Biochemist: The target is muscle-like parvalbumin from Elgaria multicarinata webbii: MAMTDLFNAADIKKAVEAFSAPGSFNHQKFFVMVGMKKKTPEELKKIYDFLDRDQSGVLEEEEIISLLRNFSPEGRILTAAETKAMMAAGDKDGDGKIGIEDFLTMMAEL

The starting minibinder is: QQQRAERIERLRQLADQLYNYRQRFDRLSRQYLRQLKQAGDPDEKAYYRALYYYYDDIYWQLSLIRQAILEQLEELESQ

Predicted complex (target, then binder):
Amino acid sequence: MAMTDLFNAADIKKAVEAFSAPGSFNHQKFFVMVGMKKKTPEELKKIYDFLDRDQSGVLEEEEIISLLRNFSPEGRILTAAETKAMMAAGDKDGDGKIGIEDFLTMMAEL
Amino acid sequence: QQQRAERIERLRQLADQLYNYRQRFDRLSRQYLRQLKQAGDPDEKAYYRALYYYYDDIYWQLSLIRQAILEQLEELESQ
């Protein structure tokens, strides 16, 4: 399964380009631009499973740093500050991990 | 017309082969991501991270080639 099976390719391109400058990434705006608000809970679970590339059941710092690479070969590596900001938004208990419930909460807040 | 149909079939076969080949590199990148997460030593992490990105790049290169072929097929089949 590729992310382009779940999202419009033109939307992905626009979103990745919009945040190409280091330090400019905002995960809420990015997810809105790719069409995350239109996803059903079932589709959100599929997206989460795809982002959880090693199937550990959680998203960790390494998946967040390389988040944009899941969407495009043009996706850059996030800065430490950008990674920390997204992790802080999703990791309510401070354990360095975003579980499926944390992810769904983040998507509901879009 | 027969030459067009033969070209379409060859391109479909190539696209299928590229799909299968890129899946092998996707599996490799996932394996190195798992090793990266399990590693405690900073030098091992750097090594596994490099391999993770390396195979992820190959996956994307093959995916871009396949996409170009699919676009060519769409054009030929629309004629």

Structural biologist: All structures and effects on binding here are computed, not measured, and reflect how a prediction model judges the interface.

Biochemist: Would R30Y, L36Y, Y52E and W60Q together tighten or loosen the grip on the target?

Structural biologist: Loosen it, by prediction. In the starting design, our reference, binder L36 rests against target E62, Y52 hydrogen-bonds to target S66, and W60 lies across target F71, S72 and P73 while bonding to the R69 backbone. The variant has no reliable placement, so I can't single out a swap.

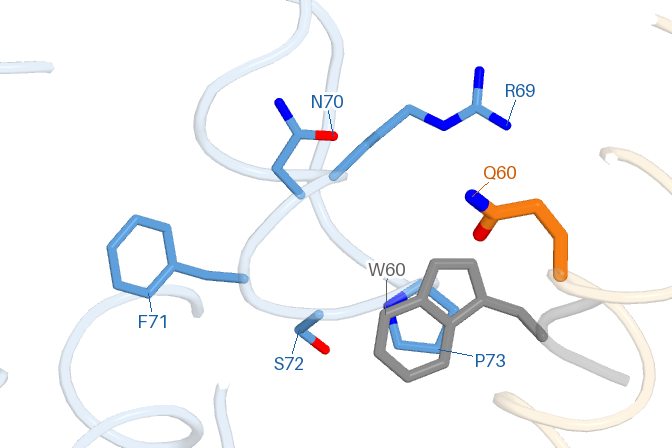
W60Q near target R69 and F71 to P73, with the old side chain gray, the new one orange and target residues blue. Here and below, any dashes link polar atoms that lie close in one sampled model; the text follows the consensus of the predictions, so the two can differ.

Biochemist: I'm tempted to drop D56P from the panel. Would I miss a better binder?

Structural biologist: No, predicted binding is about the same. Binder D56, in helix 2, forms salt bridges with target R53 and R69, whereas proline merely leans on R69. New contacts from binder R30 and L33 may compensate. We keep aspartate.

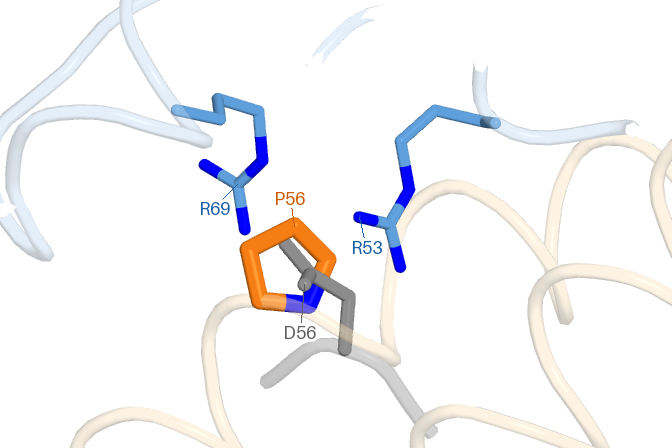
D56P with target R53 and R69.

Biochemist: How does R30V look for binding?

Structural biologist: Very promising: predicted binding improves greatly. Binder R30, in helix 1, puts a positive charge beside target R53. Valine nestles against target R53 and D54 instead, probably replacing repulsion with a compact fit. This becomes the reference.

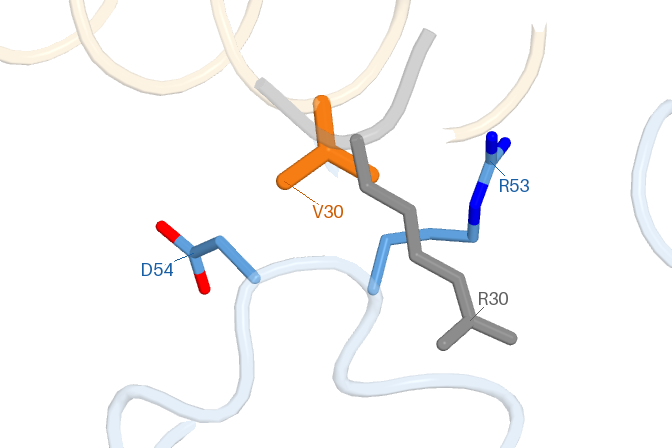
R30V with target R53 and D54.

Biochemist: Tag the R34Y variant: better, worse or tie.

Structural biologist: Worse, in the model. Binder R34 lies against target D54 and hydrogen-bonds to its backbone, while tyrosine finds no lasting contact. A flexible, positive side chain seems to suit this acidic loop better than a stiff ring. R34 stays.

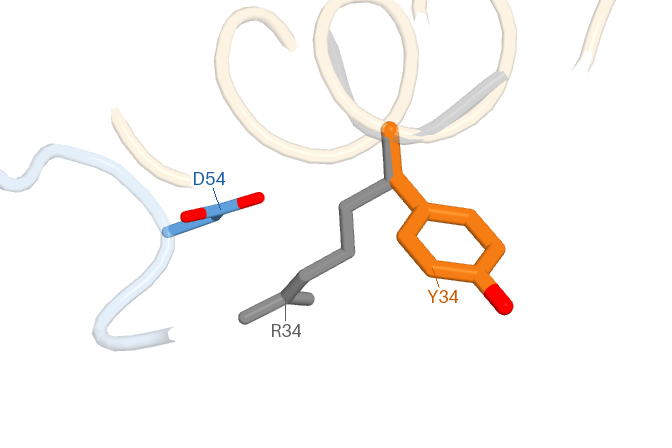
R34Y with target D54.

Biochemist: Would R34K, K37V, D56E and W60D strengthen or weaken the hold?

Structural biologist: Weaken it sharply, the prediction says, with no trustworthy pose. Binder K37 normally pairs with target D54, E60 and E63, which valine cannot do, and aspartate lacks the broad ring of binder W60. Either could matter, but the R34 and D56 contacts are also in play. We keep none.

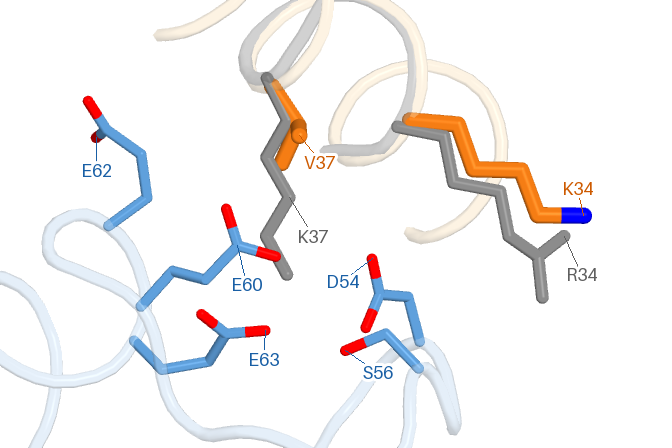
K37V and R34K laid onto the earlier pose, near target D54, E60 and E63.

Biochemist: Would skipping the variant with V30W, R49N, D56E and W60N cost me a better binder?

Structural biologist: No, skip it; modelled binding falls steeply and the docking is uncertain. Tryptophan may crowd the spot binder V30 fills, while asparagines can reproduce neither the salt bridge from R49 to target E62 nor the packing of binder W60. The individual effects can't be separated.

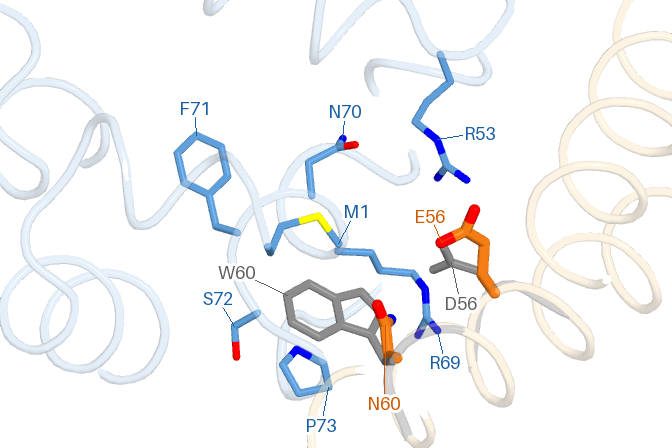
W60N and D56E laid onto the earlier pose, near target R53, R69 and P73.

Biochemist: What is the outlook for K37Q, Y53I, D57R and Y59L?

Structural biologist: Very poor: computed binding deteriorates badly, and no clear pose emerges. Binder K37 loses its charge, Y53 loses the ring that meets target R69 and I77, and D57, a partner of target R69, turns positive. Binder Y59 has no regular contact to lose. Mismatched charges are a plausible but unproven cause, and the reference stands.

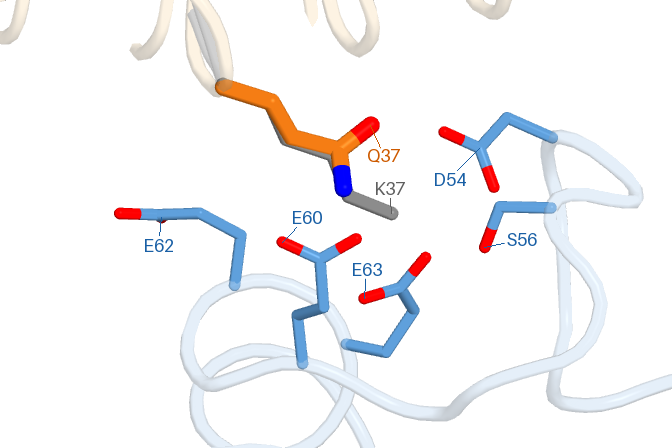
K37Q laid onto the earlier pose, near target D54, E60 and E63.

Biochemist: Better, worse or tie for Y52F?

Structural biologist: A predicted tie. The hydroxyl of binder Y52 bonds to target S66, and phenylalanine only grazes target R53 and S66. That hydrogen bond appears dispensable, though we retain tyrosine.

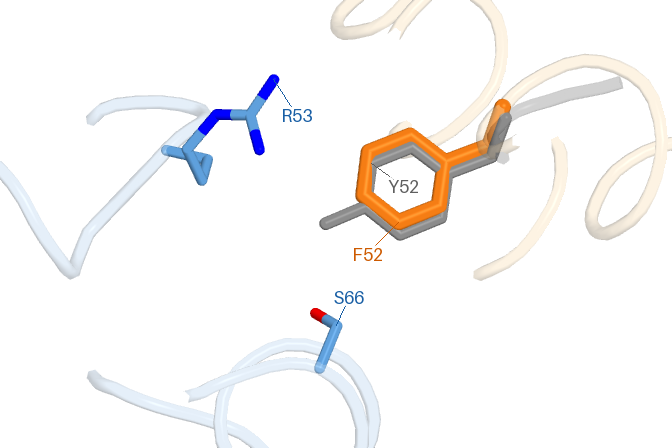
Y52F with target R53 and S66.

Biochemist: Would L36K, Y59R, Q67H and L73I tighten or loosen the grip?

Structural biologist: Tighten it, according to the model. Binder K36 keeps leucine's contact with target E62 and adds salt bridges to target E60 and E62. Further along helix 2, H67 reaches target P73 and E74, which glutamine did not. Binder R59 sits near the like charge of target R53, and I73 stays out of contact. Nearby, binder K37 trades its bridge to target E60 for a hydrogen bond to S56. The credit can't be divided here, and all four swaps enter the reference.

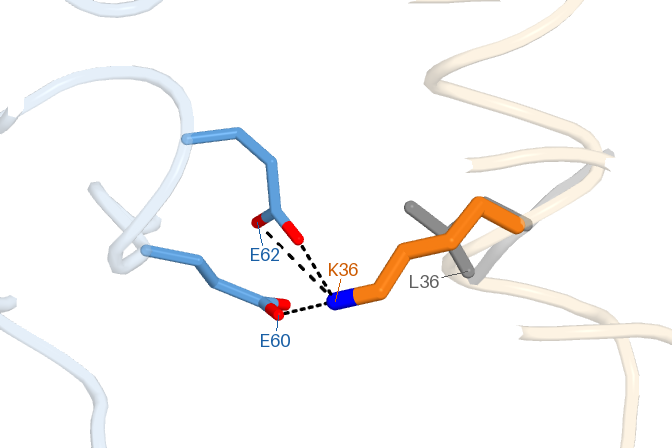
L36K with target E60 and E62, the old binder laid onto the new pose.

Biochemist: If I leave out A68R, am I missing a better binder?

Structural biologist: Yes, keep it; it is predicted to bind better. Binder A68, in helix 2, makes no stable contact. Arginine is long enough to lie against target E74 and form a salt bridge, which likely explains the gain. It joins the reference.

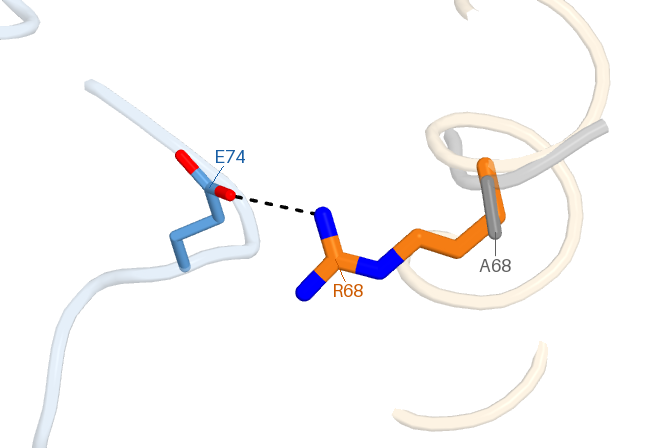
A68R with target E74.

Biochemist: How does E74A, on the binder, look?

Structural biologist: Unremarkable, with expected binding essentially unchanged. Neither glutamate nor alanine engages the target from this late position in helix 2, so the swap isn't carried forward.

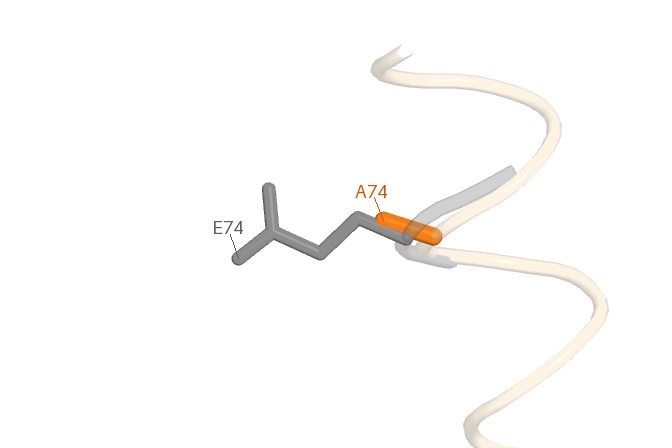
Binder E74A, with no target residue close enough to draw.

Biochemist: Give me a tag for L33P, R49S, D56R and S63E together.

Structural biologist: Far worse, as predicted, with no dependable pose. Proline could distort helix 1 where binder L33 meets target D54, E62 and E63. Serine gives up the bridge to target E62, arginine at 56 would face target R53, and glutamate adds bulk where binder S63 touches target P73. Any of these might contribute, and none is kept.

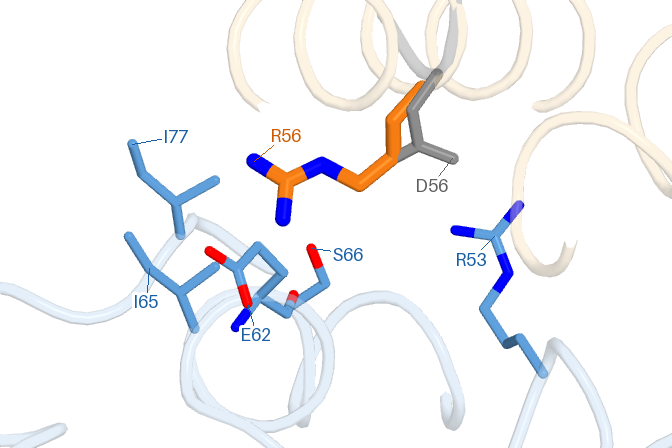
D56R laid onto the earlier pose, near target R53, E62 and S66.

Biochemist: Do D26E, K37R, L64F and H67A firm up the grip or relax it?

Structural biologist: They relax it greatly in the prediction. Binder E26 preserves the bridge to target R53, and R37 still pairs with the acidic loop, though without lysine's bond to the target V58 backbone. F64 only brushes target P73 and E74, where leucine sat snugly, and A67 loses histidine's contact with target E74. Poorer packing there is one possible cause. The reference holds.

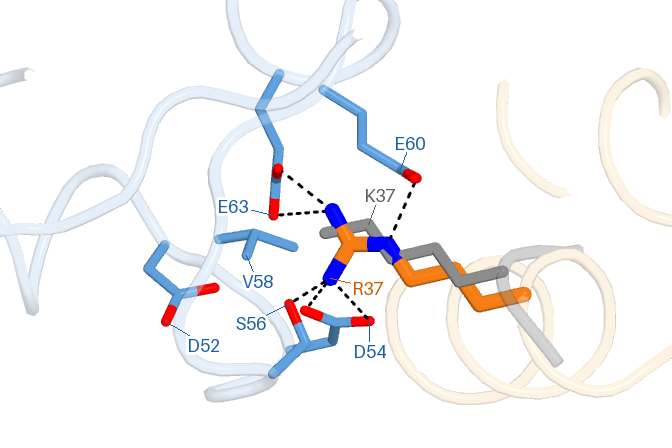
K37R with target D54, S56, V58, E60 and E63.

Biochemist: I'm inclined to drop W60F. Would I lose a better binder?

Structural biologist: No, drop it; predicted binding declines steeply. In the current reference, binder W60 rests on target R69 and hydrogen-bonds to the P73 backbone. Phenylalanine touches both but has no ring NH to donate, and binder L64 slips off target P73. A new bridge from binder D57 to target R69 doesn't make up for it. Tryptophan's size and donor probably both count.

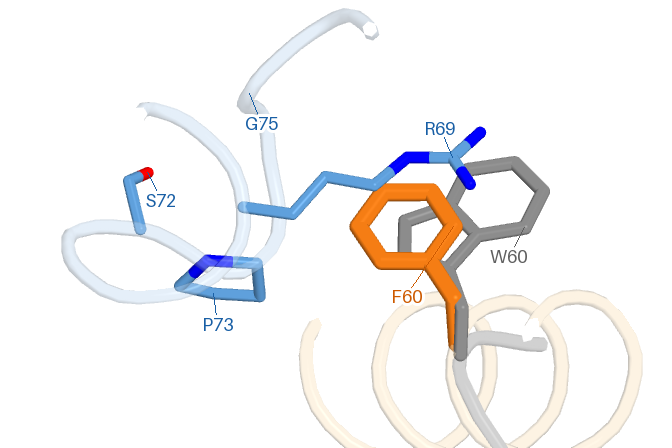
W60F with target R69, S72, P73 and G75.

Biochemist: How does E71M look for binding?

Structural biologist: Neutral, with little predicted change. Binder E71 sits near target E74, negative against negative. Methionine removes that clash but hardly reaches the target, and binder R68 stops packing against target E74. The effects may cancel, and E71 stays.

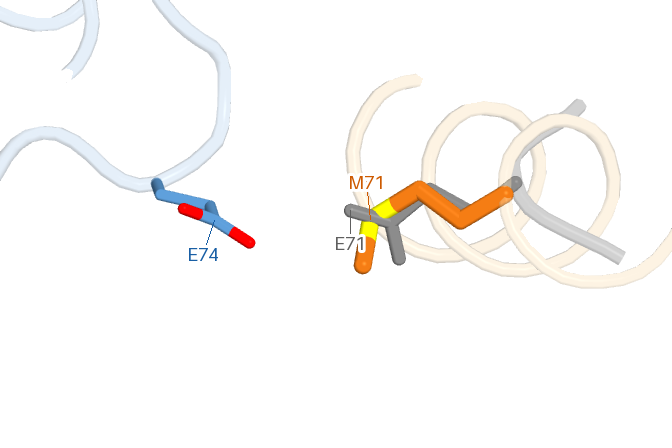
E71M with target E74.

Biochemist: Which tag does L14P get?

Structural biologist: Tie, computationally. Position 14 in binder helix 1 has no sustained target contact with either residue, although binder H67 gains a hydrogen bond to target E74. Proline generally destabilizes helices, so the tie is no assurance about folding. Leucine remains.

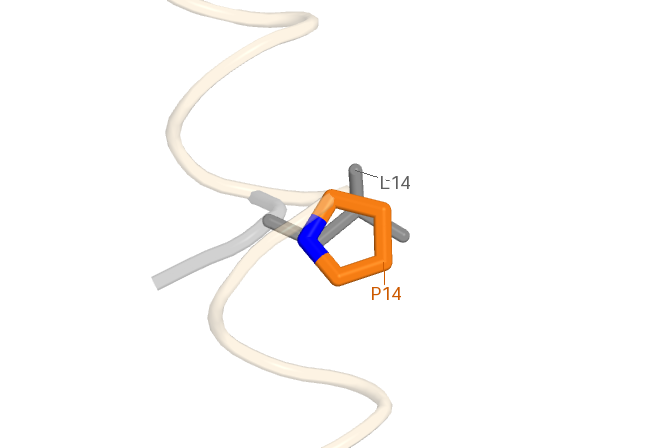
L14P, with no target residue close enough to draw.

Biochemist: Would R59Y, restoring the original residue, tighten or loosen the grip?

Structural biologist: Loosen it, the model suggests. Binder R59 is close to positive target R53, and tyrosine makes no persistent contact, so the local contacts don't explain the decline. Neighboring binder W60 loses its bond to the target P73 backbone, hinting at an indirect effect. We keep arginine.

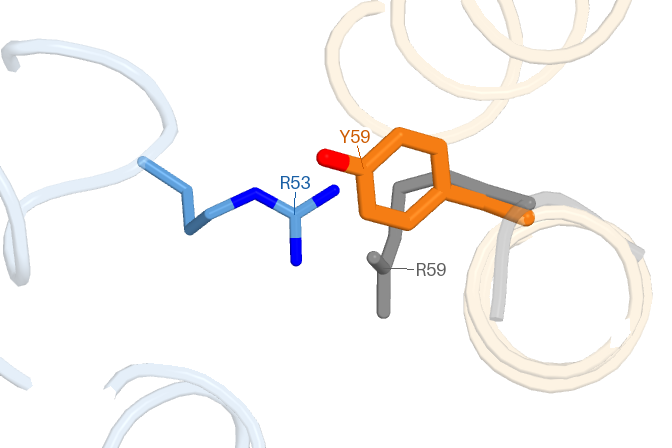
R59Y with target R53.

Biochemist: Would omitting K37R on its own mean missing a better binder?

Structural biologist: No, it is expected to bind about the same. Binder K37 bridges to target D54 and E63 and hydrogen-bonds to S56 and the V58 backbone. Arginine retains the D54 bridge and rests on S56, which apparently suffices. So this swap alone seems unlikely to explain the earlier decline alongside D26E, L64F and H67A. Lysine stays.

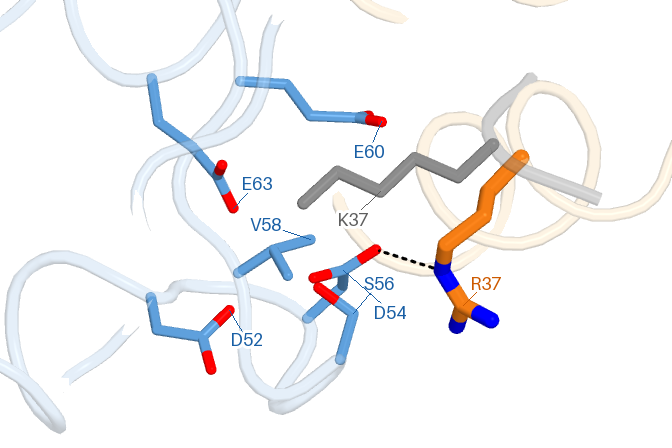
K37R with target D54, S56, V58, E60 and E63.

Biochemist: And how does K36R look?

Structural biologist: Poor; modelled binding deteriorates. Both side chains bridge to target E60 and E62, so their own contacts offer no explanation. Next door, binder K37 gains a bridge to target E60 but loses its bond to the V58 backbone, so the bulkier arginine may disturb its neighbor. We keep K36.

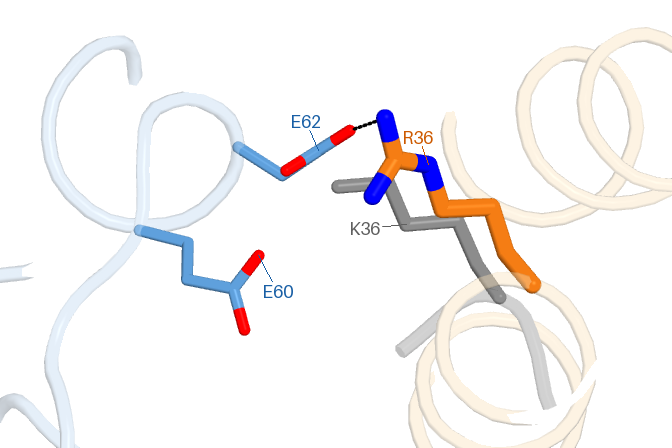
K36R with target E60 and E62.

Biochemist: Which design is best overall?

Structural biologist: The one carrying R30V, L36K, Y59R, Q67H, A68R and L73I. It has a confidently modelled interface and is predicted to bind far better than the start: QQQRAERIERLRQLADQLYNYRQRFDRLSVQYLRQKKQAGDPDEKAYYRALYYYYDDIRWQLSLIRHRILEQIEELESQ

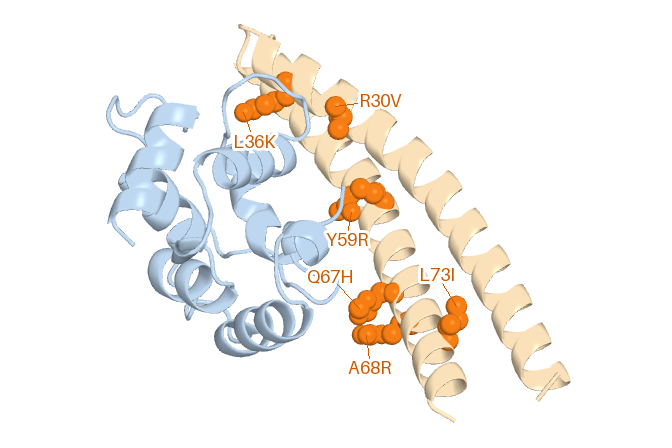
The final complex, with the target pale blue, the binder pale orange and side chains that differ from the start as orange spheres.

Biochemist: So what does this target want from a binder?

Structural biologist: Along helix 1, the predictions favor positive side chains facing the target's acidic D54, E60, E62 and E63: arginine at 34, lysine at 36, and lysine or arginine at 37. Binder L33 packs into that patch, and R49 from helix 2 pairs with target E62. Beside target R53 they favor a compact valine at 30 over arginine. Binder D26, S29 and D56 supply polar partners for R53, though D56 seems replaceable.

Along helix 2, they favor tryptophan at 60 against target R69 and P73, and arginine at 68 to pair with target E74. Binder L64 and H67 cover target P73 and E74, although neither is tested alone. Arginine is preferred to tyrosine at 59 despite the nearby like charge.

They disfavor tyrosine at 34, arginine at 36, phenylalanine at 60 and replacing several established contacts at once. Even a swap that preserves charge or aromatic character can lower predicted binding here.